# Designing a minibinder for a DUF423 protein

The target is a DUF423 domain-containing protein from unclassified Ignavibacteria.

Target sequence: MAHYKKWIFIGGFFGFTGVALGAFGAHIISGKIPENLYDAYKTGILYHLIHSVIIIAIGFSSSKDFNTSAFYFSIGIILFSFSLYIYSLTGNTSFTIITPFGGVSFLLGWITLMWKAISKR

Starting binder: WFDDFLDDDDFMDDLIKLTKEDFEIMFDLMEKFLDENGDDDDPKTKFAKGALKALKDVVDTLFDKAN

Structure prediction before any mutation:
Amino acid sequence: MAHYKKWIFIGGFFGFTGVALGAFGAHIISGKIPENLYDAYKTGILYHLIHSVIIIAIGFSSSKDFNTSAFYFSIGIILFSFSLYIYSLTGNTSFTIITPFGGVSFLLGWITLMWKAISKR
Amino acid sequence: WFDDFLDDDDFMDDLIKLTKEDFEIMFDLMEKFLDENGDDDDPKTKFAKGALKALKDVVDTLFDKAN
């Protein structure tokens, strides 16, 4: 499978899981955990879905120039959103240590995106 | 440099595998949450458990065909 199609697959899978986890949150989790934990879960969903779309967009560009950004966005979802899901569902605050590193990964994704856009000239 | 590393097919396949492993962790947590907070006699709980099983089967099939 070509690399740009692999990014479409990864982004599509994150989109798919984001919808599934969102539905689980709204219908199963809501009202069964403290409000602050559910707010963390919803924040995880928001960042998960937004960045899945960007990964897909990079895949459709068919350009290797943005692969670094797609990687950082993927790592961001894994570290930021999933740590918030684990925190919200278990109450284990140890995983919240990981969340800022996911946020940094998202920021690196956006910075490298802009850098590569300028450098392509 | 880092872009050349990302061009490696083995690295990309490992990233795809990692995304499946993350879902499997979340699937286990979702299932555990239902077991701890759901009433097995409640139709809503039964539907959610069936939906999770179907979801995992779809994911497993999708990743088998991607290889």

All structures and outcomes here are computed predictions rather than laboratory measurements.

## Variant 1

Q: What happens when the starting binder changes phenylalanine 11 to methionine, methionine 12 to lysine, leucine 18 to phenylalanine and lysine 44 to leucine?

A: Predicted binding is weaker, so the starting binder remains the parent, the best design so far. The variant cannot be placed reliably. Binder Met12 originally lies against target His3, Lys6 and Trp7, so a lysine there might be repelled by target Lys6.

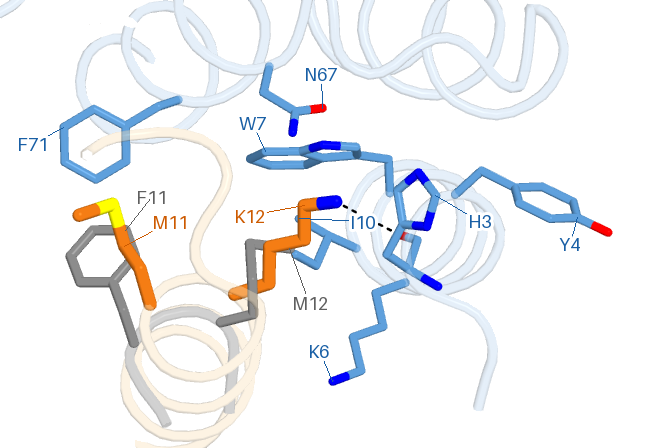
Methionine 12 to lysine and phenylalanine 11 to methionine, with old side chains gray, new ones orange and target residues, including Lys6, Trp7 and Phe71, blue. Here and below, any dashes link polar atoms that lie close in one sampled model; the text counts only contacts that most of the models share.

## Variant 2

Q: How does the binder respond to phenylalanine 23 to lysine, phenylalanine 33 to leucine and valine 58 to isoleucine?

A: The predicted effect is strongly negative, and the parent stays. No dependable model of the complex emerges. Lysine may bring charge against target Phe13, while leucine may underfill the site around target Phe24, Ile28 and Leu89.

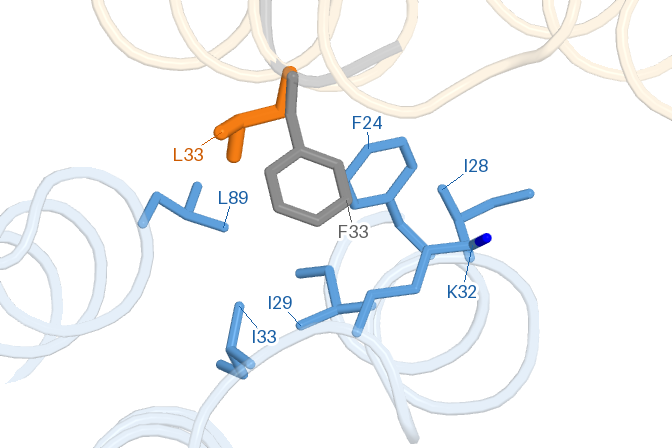
Phenylalanine 33 to leucine, overlaid on the parent's pose, near target Phe24, Ile28 and Leu89.

## Variant 3

Q: What follows from aspartate 3 to glutamate and alanine 66 to leucine?

A: Predicted binding is stronger, and this becomes the parent. Binder Glu3 keeps the salt bridge to target Lys116 but loses the hydrogen bond to target Thr68. Binder Leu66 offers target Phe9 more nonpolar surface than alanine does, though either mutation could be responsible.

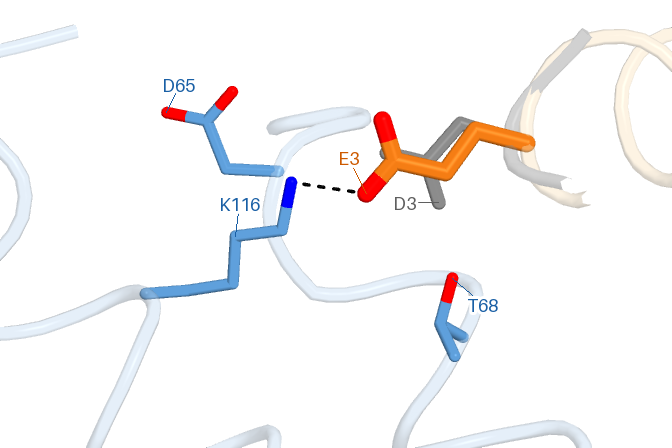
Aspartate 3 to glutamate beside target Asp65, Thr68 and Lys116.

## Variant 4

Q: What does leucine 15 to phenylalanine do in the binder's second helix?

A: It has a positive predicted effect and is kept. The ring retains leucine's contacts with target Trp7 and Ile10 and also reaches target Phe71, Ser74, Ile75 and Ile78, apparently filling space between two target helices. Contacts along the binder's first helix also shift.

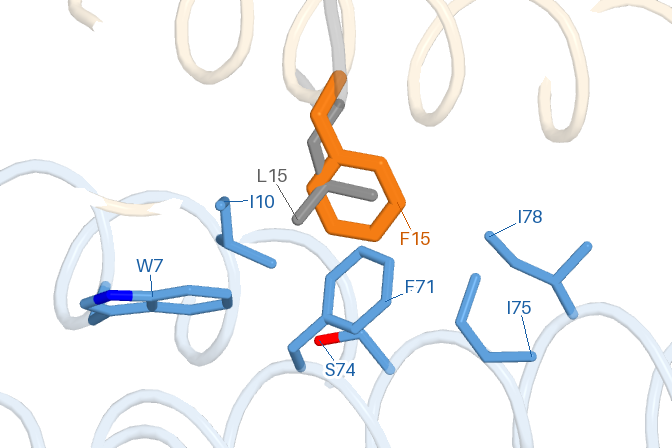
Leucine 15 to phenylalanine among target Trp7, Ile10, Phe71 and Ile75.

## Variant 5

Q: What comes of methionine 26 to glutamine with alanine 48 to glycine?

A: Predicted binding weakens, and neither is kept. Binder Gln26 loses target Leu21, Gly48 only grazes target Ile28, and binder Phe33 loses target Phe24 and Ile28. Both mutations remove nonpolar surface, which probably suits this oily region poorly.

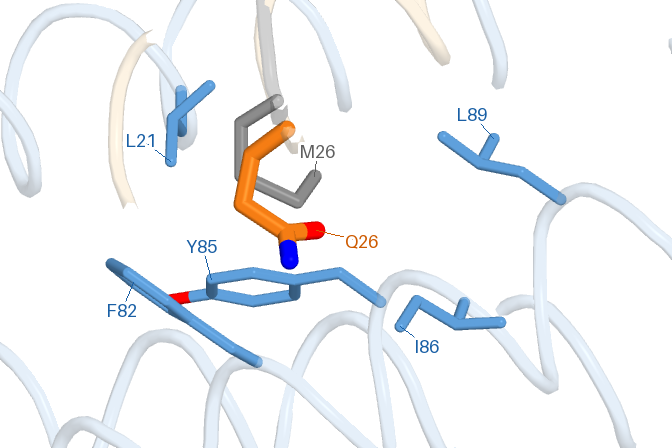
Methionine 26 to glutamine near target Leu21, Phe82 and Tyr85.

## Variant 6

Q: How do glutamate 3 to lysine, isoleucine 16 to leucine, phenylalanine 23 to isoleucine and leucine 29 to methionine fare together?

A: Their predicted effect is negative, so the parent stands. The nonpolar replacements keep their partners, but binder Lys3 loses the salt bridge to target Lys116 and the hydrogen bond to target Thr68. Charge reversal is a plausible cause, although it is not tested alone.

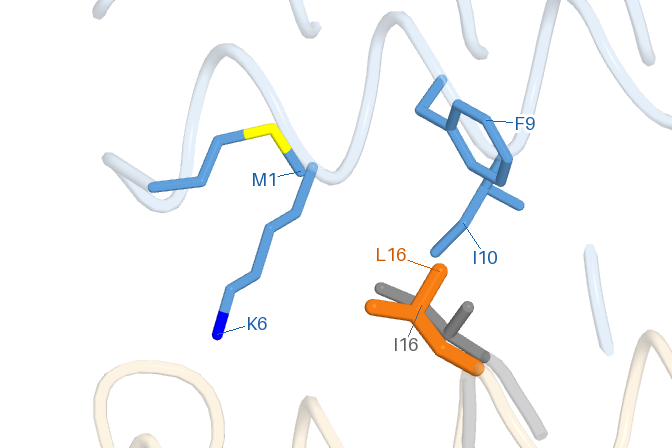
Isoleucine 16 to leucine beside target Lys6, Phe9 and Ile10.

## Variant 7

Q: What results from threonine 19 to isoleucine, phenylalanine 23 to glycine, methionine 30 to alanine and phenylalanine 33 to tyrosine?

A: Predicted binding strengthens, and all four second-helix mutations carry forward. Binder Ile19 adds target Ile10 to its contacts, while Tyr33 keeps most of phenylalanine's. Binder Gly23 and Ala30 touch less, but Phe27 now meets target Phe16 and Thr17. Removing bulk may let that neighboring ring settle in, though the credit cannot be divided.

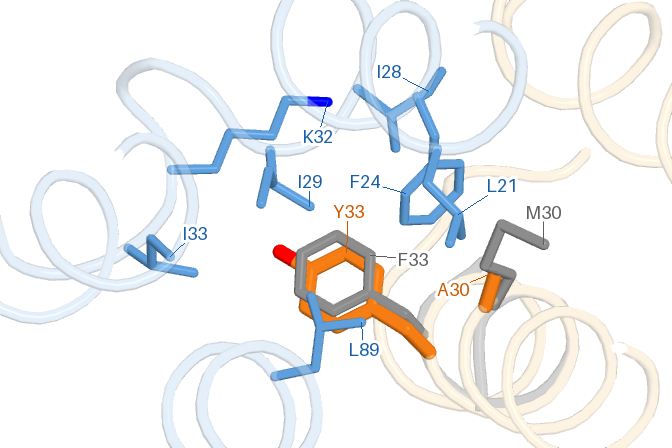
Phenylalanine 33 to tyrosine and methionine 30 to alanine near target Leu21, Phe24 and Leu89.

## Variant 8

Q: What happens with phenylalanine 5 to tryptophan, tyrosine 33 to phenylalanine and alanine 48 to valine?

A: Binding is predicted to be weaker, leaving the parent in place. Binder Trp5 loses hold of target Phe71, while Phe33 keeps tyrosine's partners. Binder Val48 reaches target Phe24 as binder Leu34 loses it, so the added bulk may merely displace a neighbor.

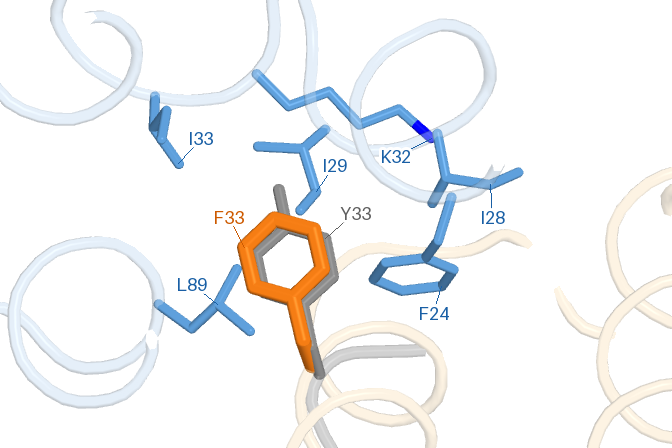
Tyrosine 33 to phenylalanine among target Phe24, Ile28, Ile33 and Leu89.

## Variant 9

Q: What is the effect of phenylalanine 27 to methionine and tyrosine 33 to glutamine?

A: Predicted binding is much weaker, and both are dropped. Binder Phe27 covers target Phe16, Thr17, Ala20 and Leu21, whereas methionine only brushes the first two. Binder Gln33 trades a broad hydrophobic contact for a hydrogen bond to the backbone of target Leu89. That bond seems poor compensation for two lost rings.

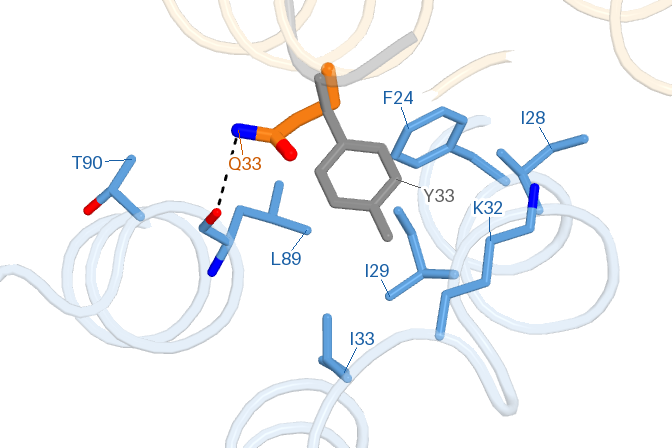
Tyrosine 33 to glutamine near target Phe24, Leu89 and Thr90.

## Variant 10

Q: What does leucine 55 to tyrosine do in the binder's third helix?

A: Predicted binding is about the same, so leucine stays. Tyrosine keeps target Phe16 and adds target Ala20, showing that an extra contact need not bring a predicted gain.

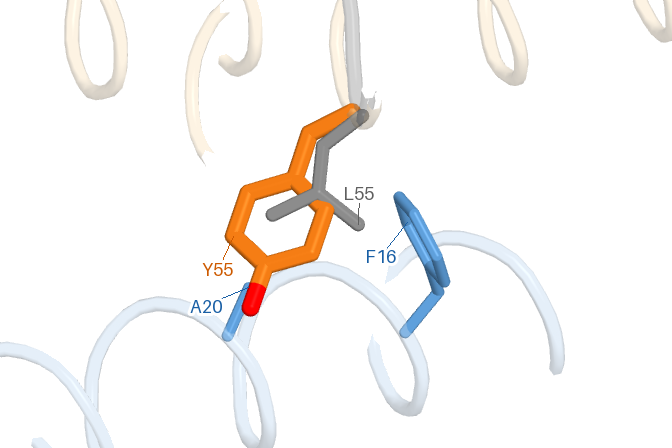
Leucine 55 to tyrosine beside target Phe16 and Ala20.

## Variant 11

Q: How does valine 59 to threonine fare, one turn along that helix?

A: The predicted effect is roughly neutral, and the parent is retained. Threonine keeps target Phe13 but loses target Phe16. Its branched shape resembles valine's, which may explain why the hydroxyl is tolerated.

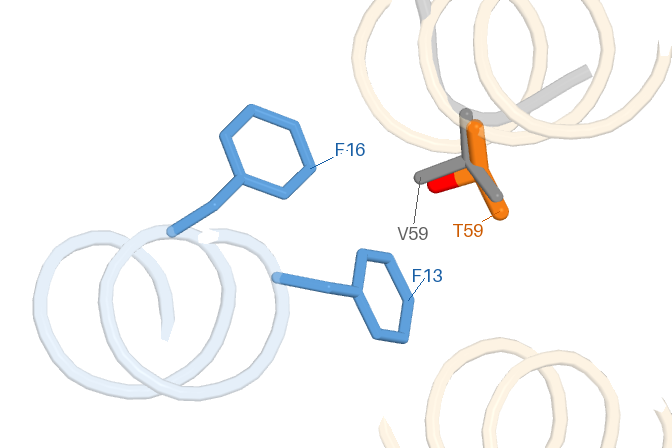
Valine 59 to threonine beside target Phe13 and Phe16.

## Variant 12

Q: What follows from methionine 26 to isoleucine?

A: The predicted effect is negative, so methionine stays. Both residues touch target Leu21, Phe82, Tyr85 and Ile86, so their direct contacts do not explain it. Nearby, binder Phe27 loses target Phe16 and binder Leu29 loses target Tyr85, hinting that a branched side chain fits less easily than flexible methionine.

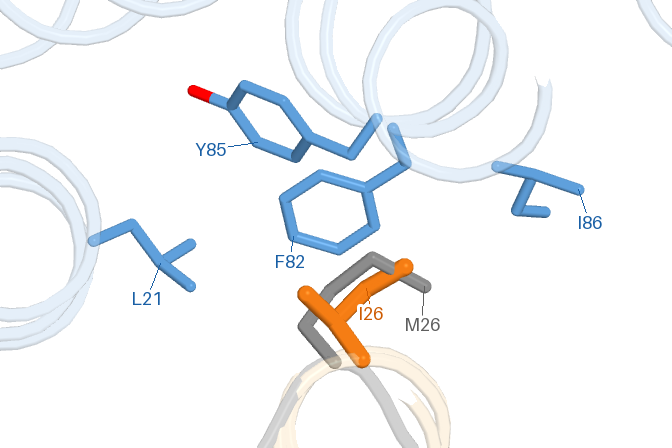
Methionine 26 to isoleucine among target Leu21, Phe82, Tyr85 and Ile86.

## Variant 13

Q: Near the binder's N-terminus, what comes of tryptophan 1 to aspartate, phenylalanine 2 to leucine and aspartate 7 to glutamate?

A: Stronger predicted binding makes this the parent. Binder Leu2 rests on target Phe71 and Tyr72, where phenylalanine made only glancing contact with the target, and this closer fit may help. Binder position 1 has no stable partner either way, Glu7 loses the salt bridge to target Lys64, and binder Phe5 leaves target Phe71.

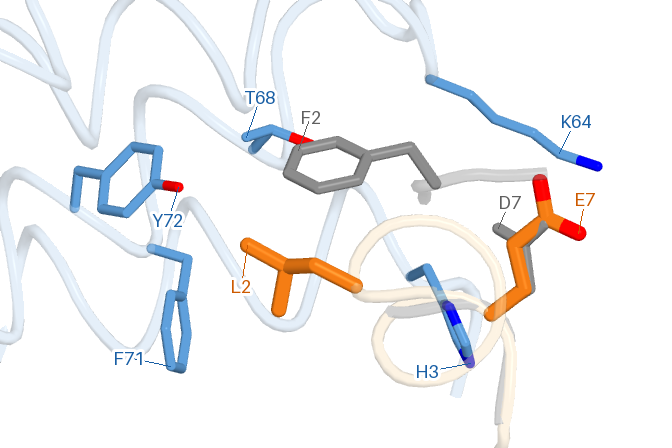
Phenylalanine 2 to leucine and aspartate 7 to glutamate near target Lys64, Phe71 and Tyr72, with the old binder overlaid on the new pose.

## Variant 14

Q: What results from leucine 6 to isoleucine and isoleucine 19 to tyrosine?

A: The predicted effect is large and negative, and the parent stays. Binder Tyr19 gains a hydrogen bond to target Ser74, but binder Phe15 loses target Trp7 and Ser74, suggesting that the rings compete for space. Binder Ile6 also lacks the earlier backbone hydrogen bond with target His3.

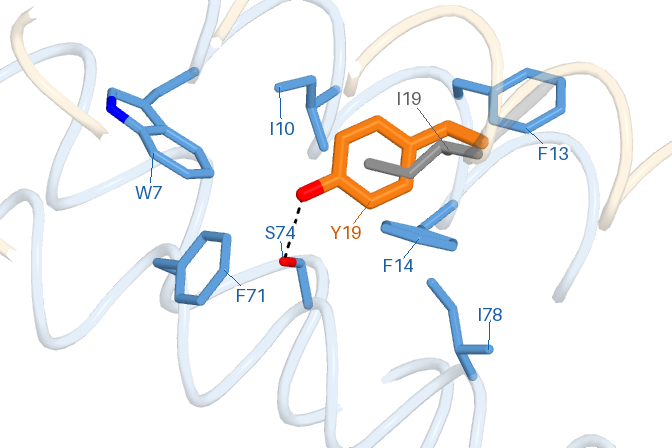
Isoleucine 19 to tyrosine among target Ile10, Phe13, Phe14 and Ser74.

## Variant 15

Q: How do aspartate 22 to alanine, glutamate 31 to leucine, valine 58 to isoleucine and valine 59 to threonine fare?

A: Predicted binding is stronger, and all four are adopted. Binder Ala22 touches target Ile78 as well as Phe82, and removing a charge beside these nonpolar residues plausibly helps. Binder Leu31 has no lasting contact, Ile58 stays on target Phe16, and Thr59 is about neutral alone in an earlier parent. Binder Leu52 also gains target Phe24.

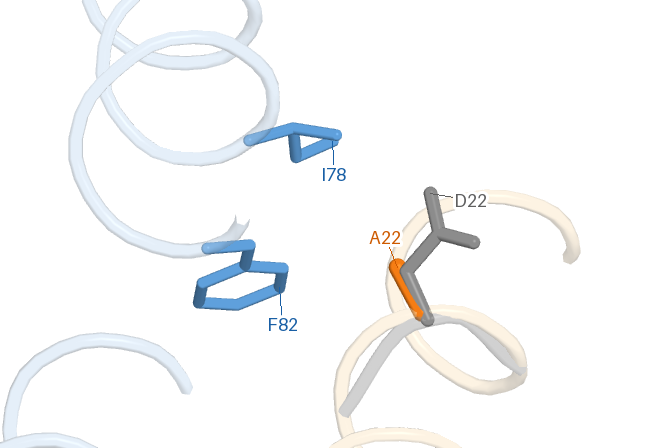
Aspartate 22 to alanine beside target Ile78 and Phe82.

## Variant 16

Q: What happens with glutamate 7 to glutamine, isoleucine 16 to phenylalanine, methionine 26 to tyrosine and phenylalanine 63 to aspartate?

A: Binding is predicted to be far weaker, and none is kept. Binder Asp63 abandons target Phe9 and Phe13, and Gln7 loses the salt bridge to target Lys64 that glutamate makes in this parent. Binder Phe16 shifts from target Lys6 and Ile10 to Phe9 and Phe13, while binder Tyr26 swaps target Ile86 for Leu89. Several disruptions may add up.

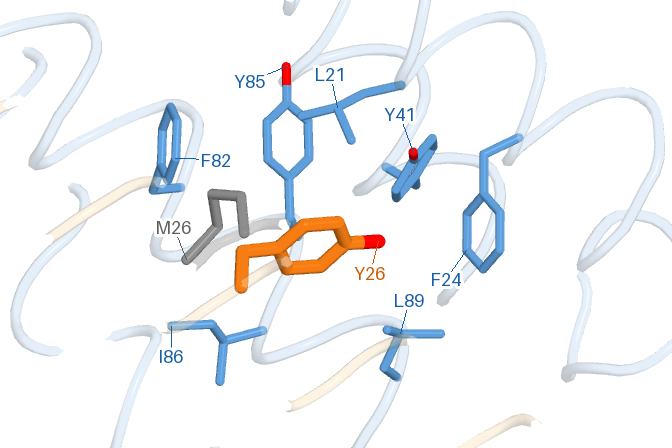
Methionine 26 to tyrosine near target Leu21, Phe82, Tyr85 and Leu89.

## What this target wants

The best design is variant 15, with much stronger predicted binding than the start and a confidently modelled interface.

Final binder: DLEDFLEDDDFMDDFIKLIKEAGEIMFDLALKYLDENGDDDDPKTKFAKGALKALKDITDTLFDKLN

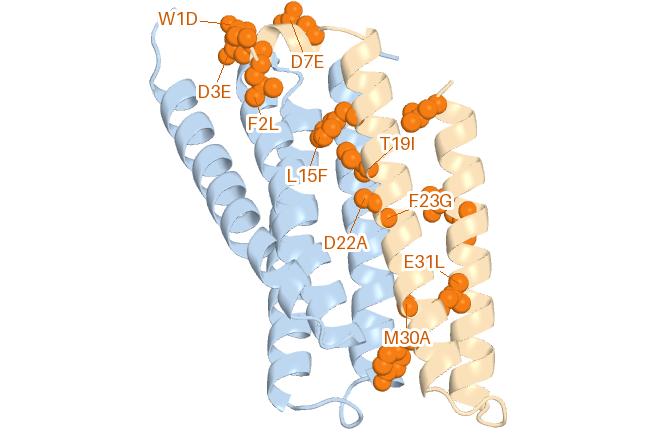
The final complex, with the target pale blue, the binder pale orange and side chains that differ from the start as orange spheres.

The predictions favor a long hydrophobic face centered on the binder's second helix. Single mutations support an aromatic Phe15 spanning target Trp7 and Phe71, and a flexible Met26 against target Leu21 and Phe82. Combined mutations suggest rings at binder positions 27, 33 and 63, medium-sized aliphatic residues at 2, 19 and 66, small residues at 22, 23 and 30, and alanine at 48. Acidic residues at binder positions 3 and 7 can pair with target Lys116 and Lys64, while positions 55 and 59 tolerate some change.

The predictions argue against placing charge on the hydrophobic face, reversing the charge at binder position 3, replacing binder Met26, stripping the rings from positions 27 and 33, or crowding binder Phe15 with a large residue at 19.